Side-chain changes in a minibinder against a peptidase

The target was a peptidase, possibly a single domain of it: MNDTKTPGRTPDEQPANGQVETRDWHPDEQPGDSPDAVDGESAHFTPDEADAIQLYIDQLKVLLGLERWDVFLSATPSDEGTNASVHPVYGRHVVPIAVNKDWWSYSPRVQRNTLVHELLHVVHNRQTEVIRTTAQTKAVWTTFERETELMVDHLAGVLDVYMPWPIKPDDVALMRSMKTGPFAEESE

The starting minibinder was: QNYSGIVMETVAETIRDLERKFGISPAVVEGLSPSQLYLIHTAYRNFGFNRKQLLEFIRRLKAR

Computed backbone of the complex, before any changes:
Amino acid sequence: MNDTKTPGRTPDEQPANGQVETRDWHPDEQPGDSPDAVDGESAHFTPDEADAIQLYIDQLKVLLGLERWDVFLSATPSDEGTNASVHPVYGRHVVPIAVNKDWWSYSPRVQRNTLVHELLHVVHNRQTEVIRTTAQTKAVWTTFERETELMVDHLAGVLDVYMPWPIKPDDVALMRSMKTGPFAEESE
Amino acid sequence: QNYSGIVMETVAETIRDLERKFGISPAVVEGLSPSQLYLIHTAYRNFGFNRKQLLEFIRRLKAR
């Protein structure tokens, strides 16, 4: 029976020169950090609801200078204790955003502030990746996370007042109905 | 430029697009909020609205 304690590694995956891992912890070992979940149909949002969130993310990211990033709504909701979460794919410009299953119970102000906050983590992502790959202890990583959250909270409070109000599912429904109804383009 | 300048440039782009691409005068969208102008931008960029659709959509936004 082979009982390896190395997270996702066998002994053969140790550095070739025998270098010992110096970290006592690695930041991305949480099960809920699976950012590559296929952006499929949400089981708990209607298409109009999911589209409203995605279209609003698309608006906000342009205003925050993130147009080159592929930022999309995750089919997987955020954890119960959070309003949202971001899951940047290491080394890529790809970011799933998860939102709470009760997202539509939030006020427009909370929705706007929350998404600006999460997108500011994307703006800050390069610094986060430097610390993720170089932090030697959990204490260093935990301190970085705390200070980052304080900074992002502050910036979101400064910036969100300049952002548009969130797109609503009713706005999507209206635009969808006008595309296919009596106002639809009649030529092919 | 500050963040206020970025928002105004995006709004200005939407107004230019309405006139240049759709022949919709800036006067038609006078008085709409920045959020409403962003929604109009979404309508032609993401939903492919033509001029007729945009004019009706603008009318409905003004009626809110």

All structures and effects on binding were computed with a model rather than measured.

With p.Leu39His in place, the binder was predicted to fall far short of its parent, the starting sequence. Leu39, in helix 2, had rested against target Ile167 and Asp171, whereas histidine kept only Ile167. A polar ring probably suited this partly hydrophobic spot poorly.

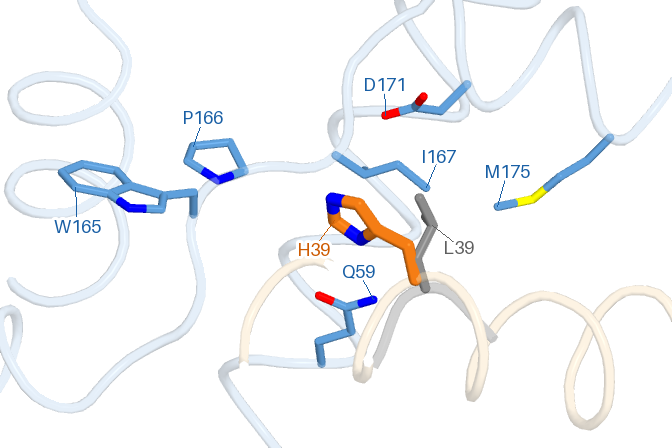
Binder p.Leu39His, with the old side chain gray, the new one orange, and target residues including Ile167 and Asp171 blue. Throughout, dashed lines are the polar contacts of just the one model drawn; some don't hold up in repeat predictions, and the text doesn't count them.

The modelled effect of p.Lys52Ile/p.Phe57Asn on binding was a large reduction from the parent. In helix 3, Phe57 had covered target Leu174, Met175 and Met178, but asparagine reached only Met178. Ile52 merely grazed target Phe183, where lysine had lain, and the binder shifted position. Lost hydrophobic contact was a plausible cause.

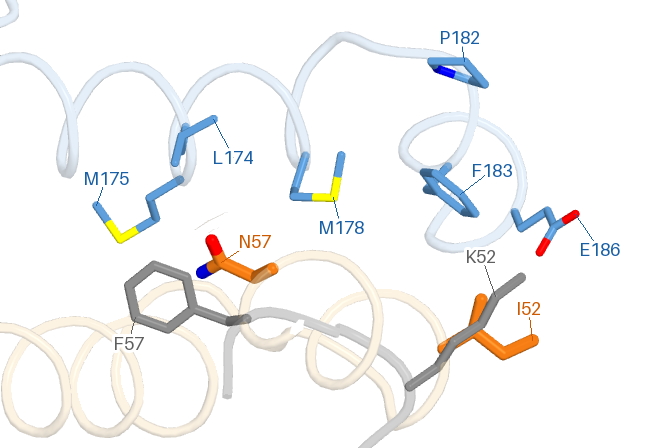
Binder p.Lys52Ile/p.Phe57Asn near target Leu174, Met175, Met178 and Phe183.

The p.Phe57Leu variant was expected to bind less avidly than the parent. Leucine, though hydrophobic, also kept target Met178 while losing Leu174 and Met175. This suggested that the patch needed the reach of the phenyl ring as well as its greasiness.

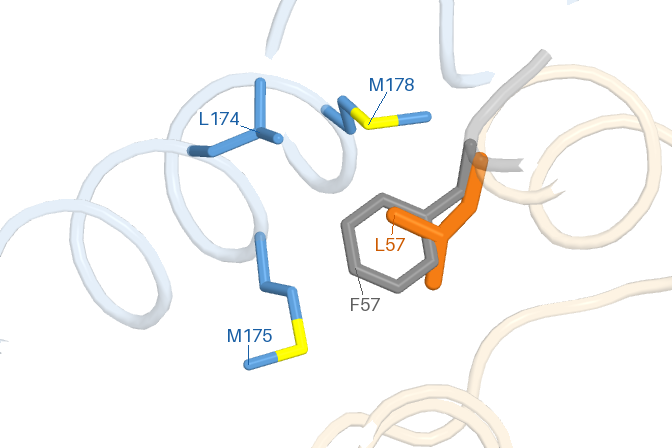
Binder p.Phe57Leu beside target Leu174, Met175 and Met178.

For p.Val7Leu, the predicted strength of binding stayed near the parent's. Both side chains, in helix 1, only brushed target Leu63 and Tyr162, so the extra carbon apparently added little. Valine was retained.

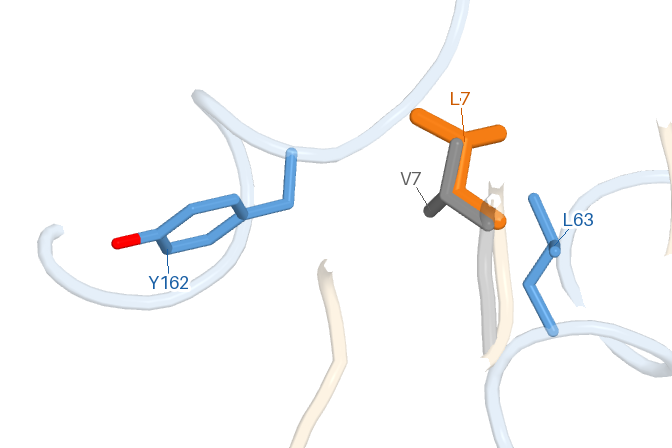
Binder p.Val7Leu near target Leu63 and Tyr162.

With p.His41Arg/p.Arg60Ile in place, the binder appeared in the model to outbind the parent. Position 41, in helix 2, had no stable target contact before or after. In helix 3, Ile60 met target Leu174 as arginine had, while binder Ile6 gained target Leu63. A nonpolar partner may have suited Leu174 better, but neither change was tested alone. This design became the parent.

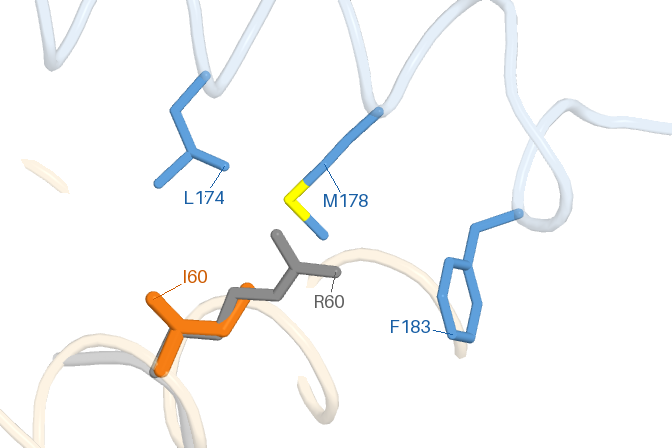
Binder p.Arg60Ile with target Leu174, Met178 and Phe183.

The computed effect of p.Tyr3Phe/p.Ser35Met, judged against the new parent, was a reduction in binding. Loop residue 3 exchanged target Leu64 and Leu159 for Tyr162, keeping Met163. In helix 2, Met35 lay against target Trp165 and Ile167 but lacked serine's hydrogen bond to the Trp165 backbone, a loss that may have contributed.

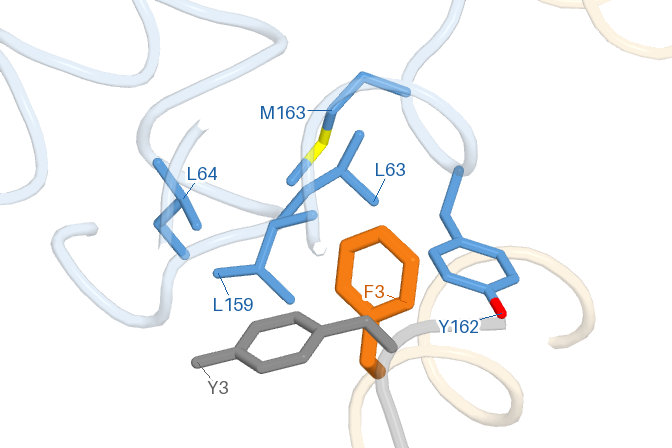
Binder p.Tyr3Phe among target Leu64, Leu159, Tyr162 and Met163.

The p.Tyr3Pro/p.Phe47Leu variant was predicted to bind about as well as the parent. Pro3 traded tyrosine's contacts for target Tyr162. Leu47, in helix 2, touched target Met175 and Lys179 but lost Leu55 and the hydrogen bond from its own backbone to Lys179. New contacts, including binder Tyr38 with target Leu55, possibly compensated. Neither change was kept.

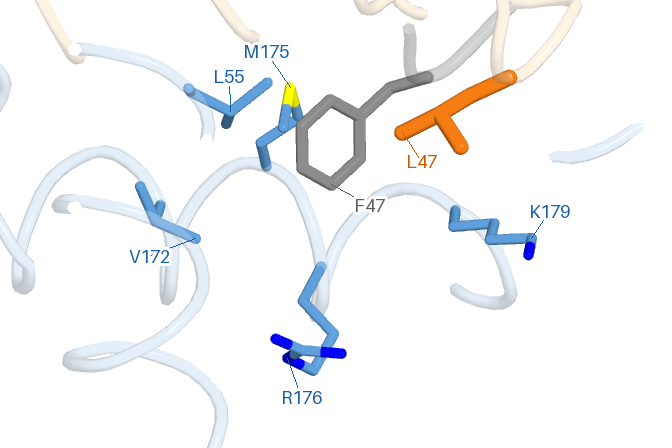
Binder p.Phe47Leu near target Leu55, Met175 and Lys179.

For p.Ser35Leu/p.Thr42Arg/p.Asn46Val, predicted binding shrank far below the parent's. Along helix 2, Ser35 and Thr42 had hydrogen-bonded to target Trp165 and Gln59 respectively, and Asn46 had touched target Leu55. The variant could not be placed reliably, so its contacts were unknown. Lost hydrogen bonds or crowding by arginine were only possible explanations.

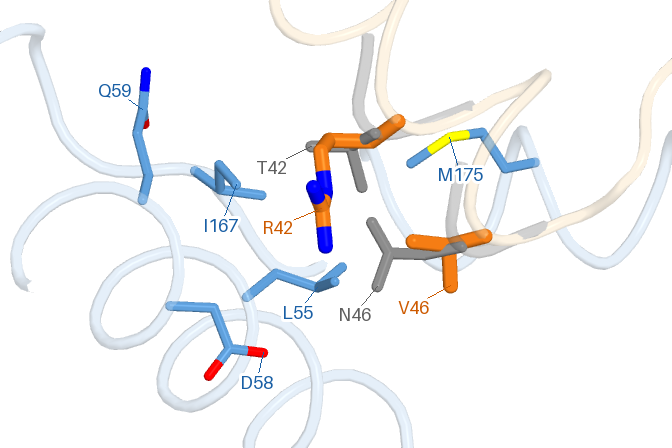
Binder p.Thr42Arg/p.Asn46Val with target Leu55, Gln59 and Met175.

With p.Thr10Val in place, the binder appeared to match the parent in the model. Swapping a hydroxyl for a methyl left this helix 1 residue at the fringe of target Leu63, and the change was not adopted.

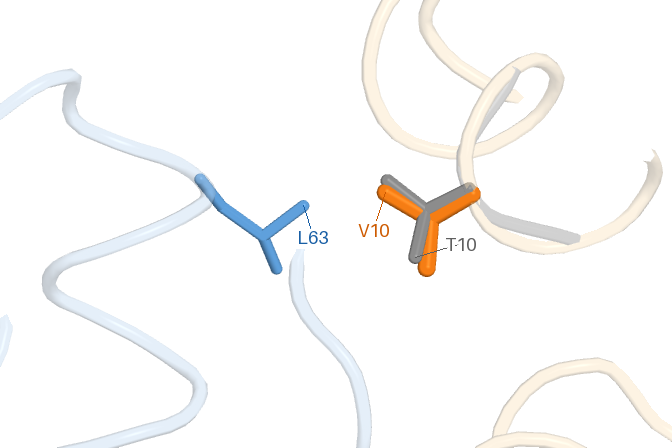
Binder p.Thr10Val beside target Leu63.

The predicted effect of p.Tyr3Leu/p.Tyr38Ser/p.Thr42Glu was weaker binding than the parent's. In helix 2, Tyr38 had leaned on target Gln59, Leu63 and Pro164, a surface that serine scarcely reached. Glu42 still hydrogen-bonded to target Gln59 but lost Leu55, and Leu3 exchanged target Leu64 for Tyr162. Thinner nonpolar contact along helix 2 may have been responsible.

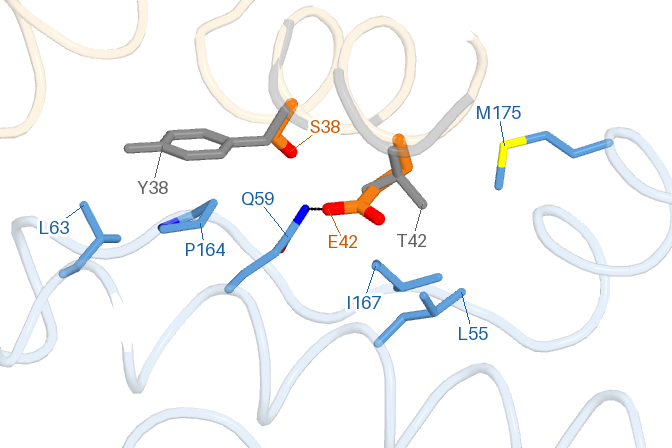
Binder p.Tyr38Ser/p.Thr42Glu near target Leu55, Gln59, Leu63 and Pro164.

The p.Asn50Thr/p.Glu56Ala variant was expected to bind roughly as well as the parent. Loop residue 50 lost its faint contacts. In helix 3, Glu56 had lain against target Met178 and Phe183, while alanine only skimmed Met178. These contacts seemed dispensable, but the parent stayed unchanged.

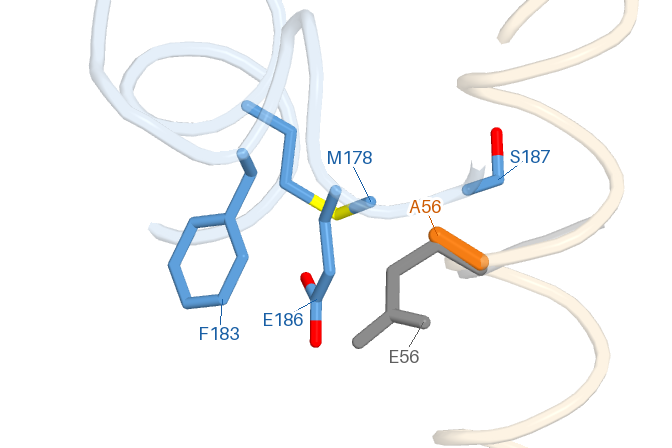
Binder p.Glu56Ala near target Met178 and Phe183.

For p.Tyr38Leu, the computed strength of binding grew beyond the parent's. Leucine kept the hydrogen bond from its backbone to target Gln59 and the contact with target Pro164, but no longer reached Leu63. The contacts did not explain the gain, although a compact aliphatic group may have fitted more comfortably. This design became the parent.

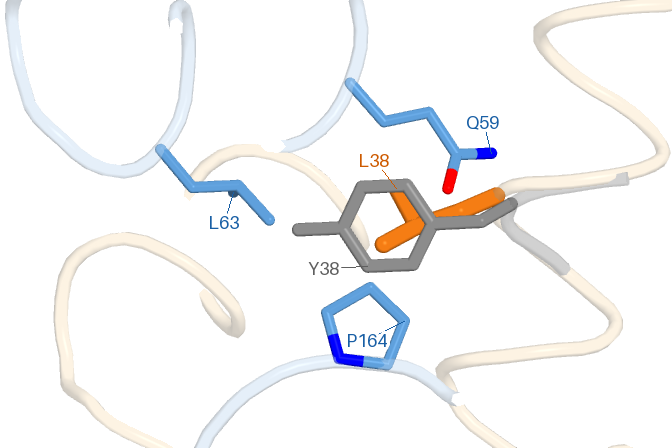
Binder p.Tyr38Leu with target Gln59, Leu63 and Pro164.

With p.Phe47Asn/p.Phe57Trp/p.Arg64Lys in place, the binder was predicted to underperform that parent by a wide margin. Asn47 kept its backbone hydrogen bond but lost phenylalanine's packing against target Leu55, Met175, Arg176 and Lys179. Trp57 retained the old contacts and added target Asp171, with which terminal Lys64 preserved arginine's salt bridge. Elsewhere, binder Ser35 lost its hydrogen bond to target Trp165. Polarity at position 47 was a likely cost, though tryptophan's bulk could also have mattered.

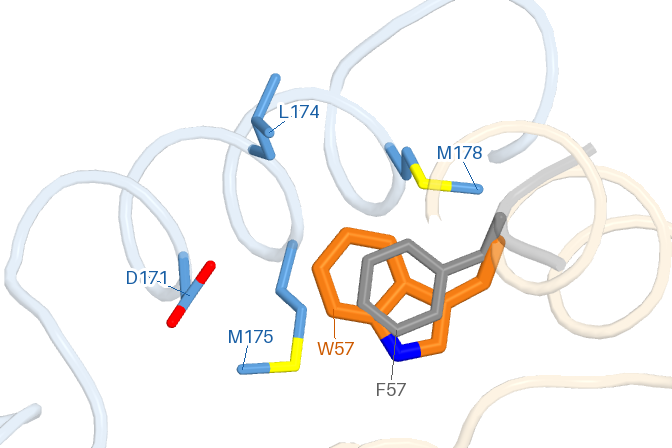
Binder p.Phe57Trp beside target Asp171, Leu174, Met175 and Met178.

The modelled effect of p.Asn2Ala/p.Ala43Met/p.Ile60Lys was a steep drop in binding from the parent. Ala2, in the opening loop, and Met43, in helix 2, made fuller contact with target Tyr162 and Met175 respectively, and Lys60 added target Met178 to Leu174. However, binder Thr42 lost target Leu55 and Met175, binder Asn46 lost target Leu55, and binder Arg64 approached the similarly charged target Lys168. Crowding by methionine or unfavorable charge may have outweighed the gains.

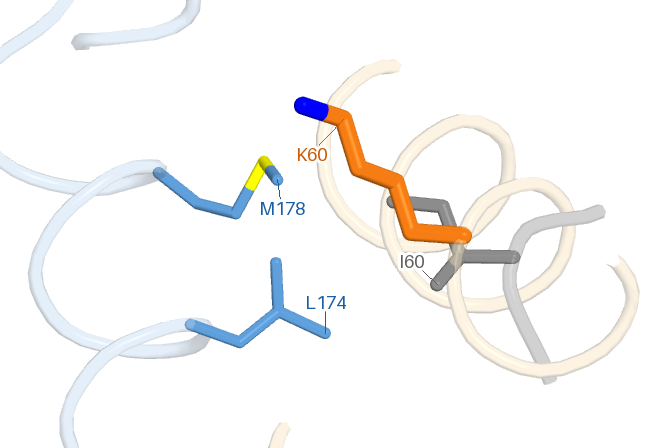
Binder p.Ile60Lys near target Leu174 and Met178.

The p.Leu39Val/p.Ile60Trp variant was expected to bind far less avidly than the parent. The shorter Val39 lost target Ile167 and Asp171 and only grazed Gln59 and Met175, while Trp60 still met target Leu174. Together with the histidine result, this pointed to a need for leucine's shape at position 39, without excluding a cost from tryptophan.

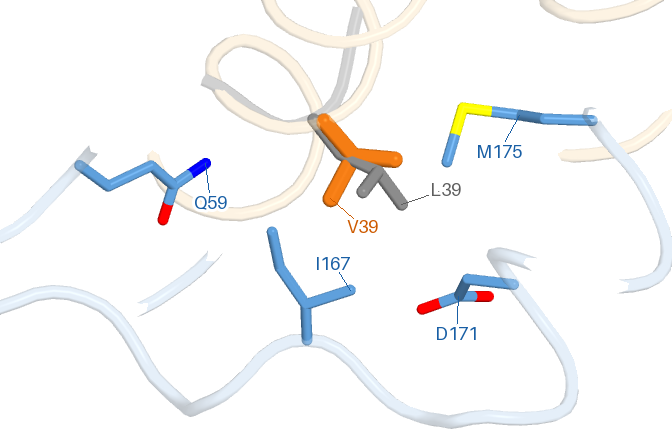
Binder p.Leu39Val among target Gln59, Ile167, Asp171 and Met175.

For p.Ile6Lys/p.Thr10Val/p.Ser35Asp, predicted binding grew stronger than the parent's. In helix 1, Lys6 maintained the contact with target Leu63, presumably through its methylene groups, and Val10 now settled against the same residue. Asp35 kept the hydrogen bond to the target's Trp165 backbone and added contact with Pro164, although binder Leu38 and Thr42 lost their hydrogen bonds to target Gln59. Because p.Thr10Val alone had been neutral in an earlier parent, the gain probably involved the other changes or the combination. All three were kept.

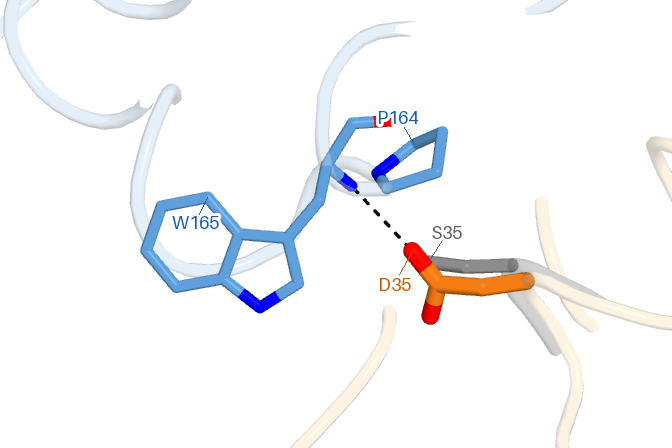
Binder p.Ser35Asp beside target Pro164 and Trp165.

The best design overall carried p.Ile6Lys/p.Thr10Val/p.Ser35Asp/p.Tyr38Leu/p.His41Arg/p.Arg60Ile. It was predicted to bind far better than the start, with a confidently modelled interface.

Its sequence was: QNYSGKVMEVVAETIRDLERKFGISPAVVEGLSPDQLLLIRTAYRNFGFNRKQLLEFIRILKAR

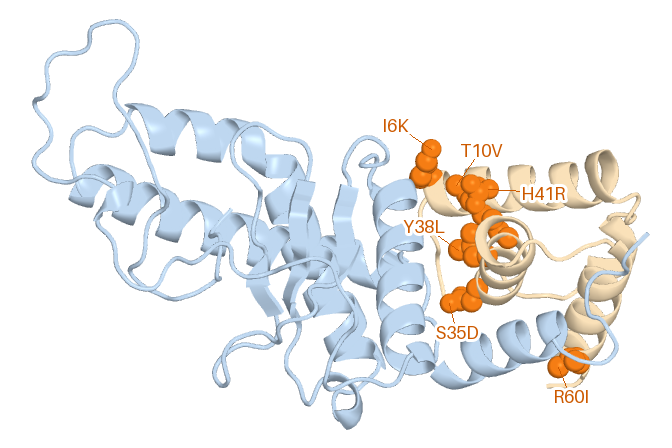
The whole final complex, with the target pale blue, the binder pale orange, and side chains that differ from the start as orange spheres.

The predictions favored a hydrophobic binder face built from helices 2 and 3. Single changes gave the clearest support for Phe57 across target Leu174, Met175 and Met178, for Leu39 against target Ile167 and Asp171, and for leucine over tyrosine at position 38, beside target Pro164. Combined changes suggested phenylalanine or leucine at binder position 47, isoleucine at 60, and a small hydrogen-bonding residue such as aspartate or serine at 35. The best design also retained Thr42 against target Leu55 and Met175, and the salt bridge from Arg64 to target Asp171.

Binder positions 7, 10, 50 and 56 tolerated the changes tried. The predictions disfavored smaller or polar replacements at 39 and 57. Less certainly, because other changes accompanied them, they also disfavored small polar residues at 38 and 47, bulky nonpolar ones at 35 and 43, and charge at 42. Added contacts alone did not ensure better predicted binding.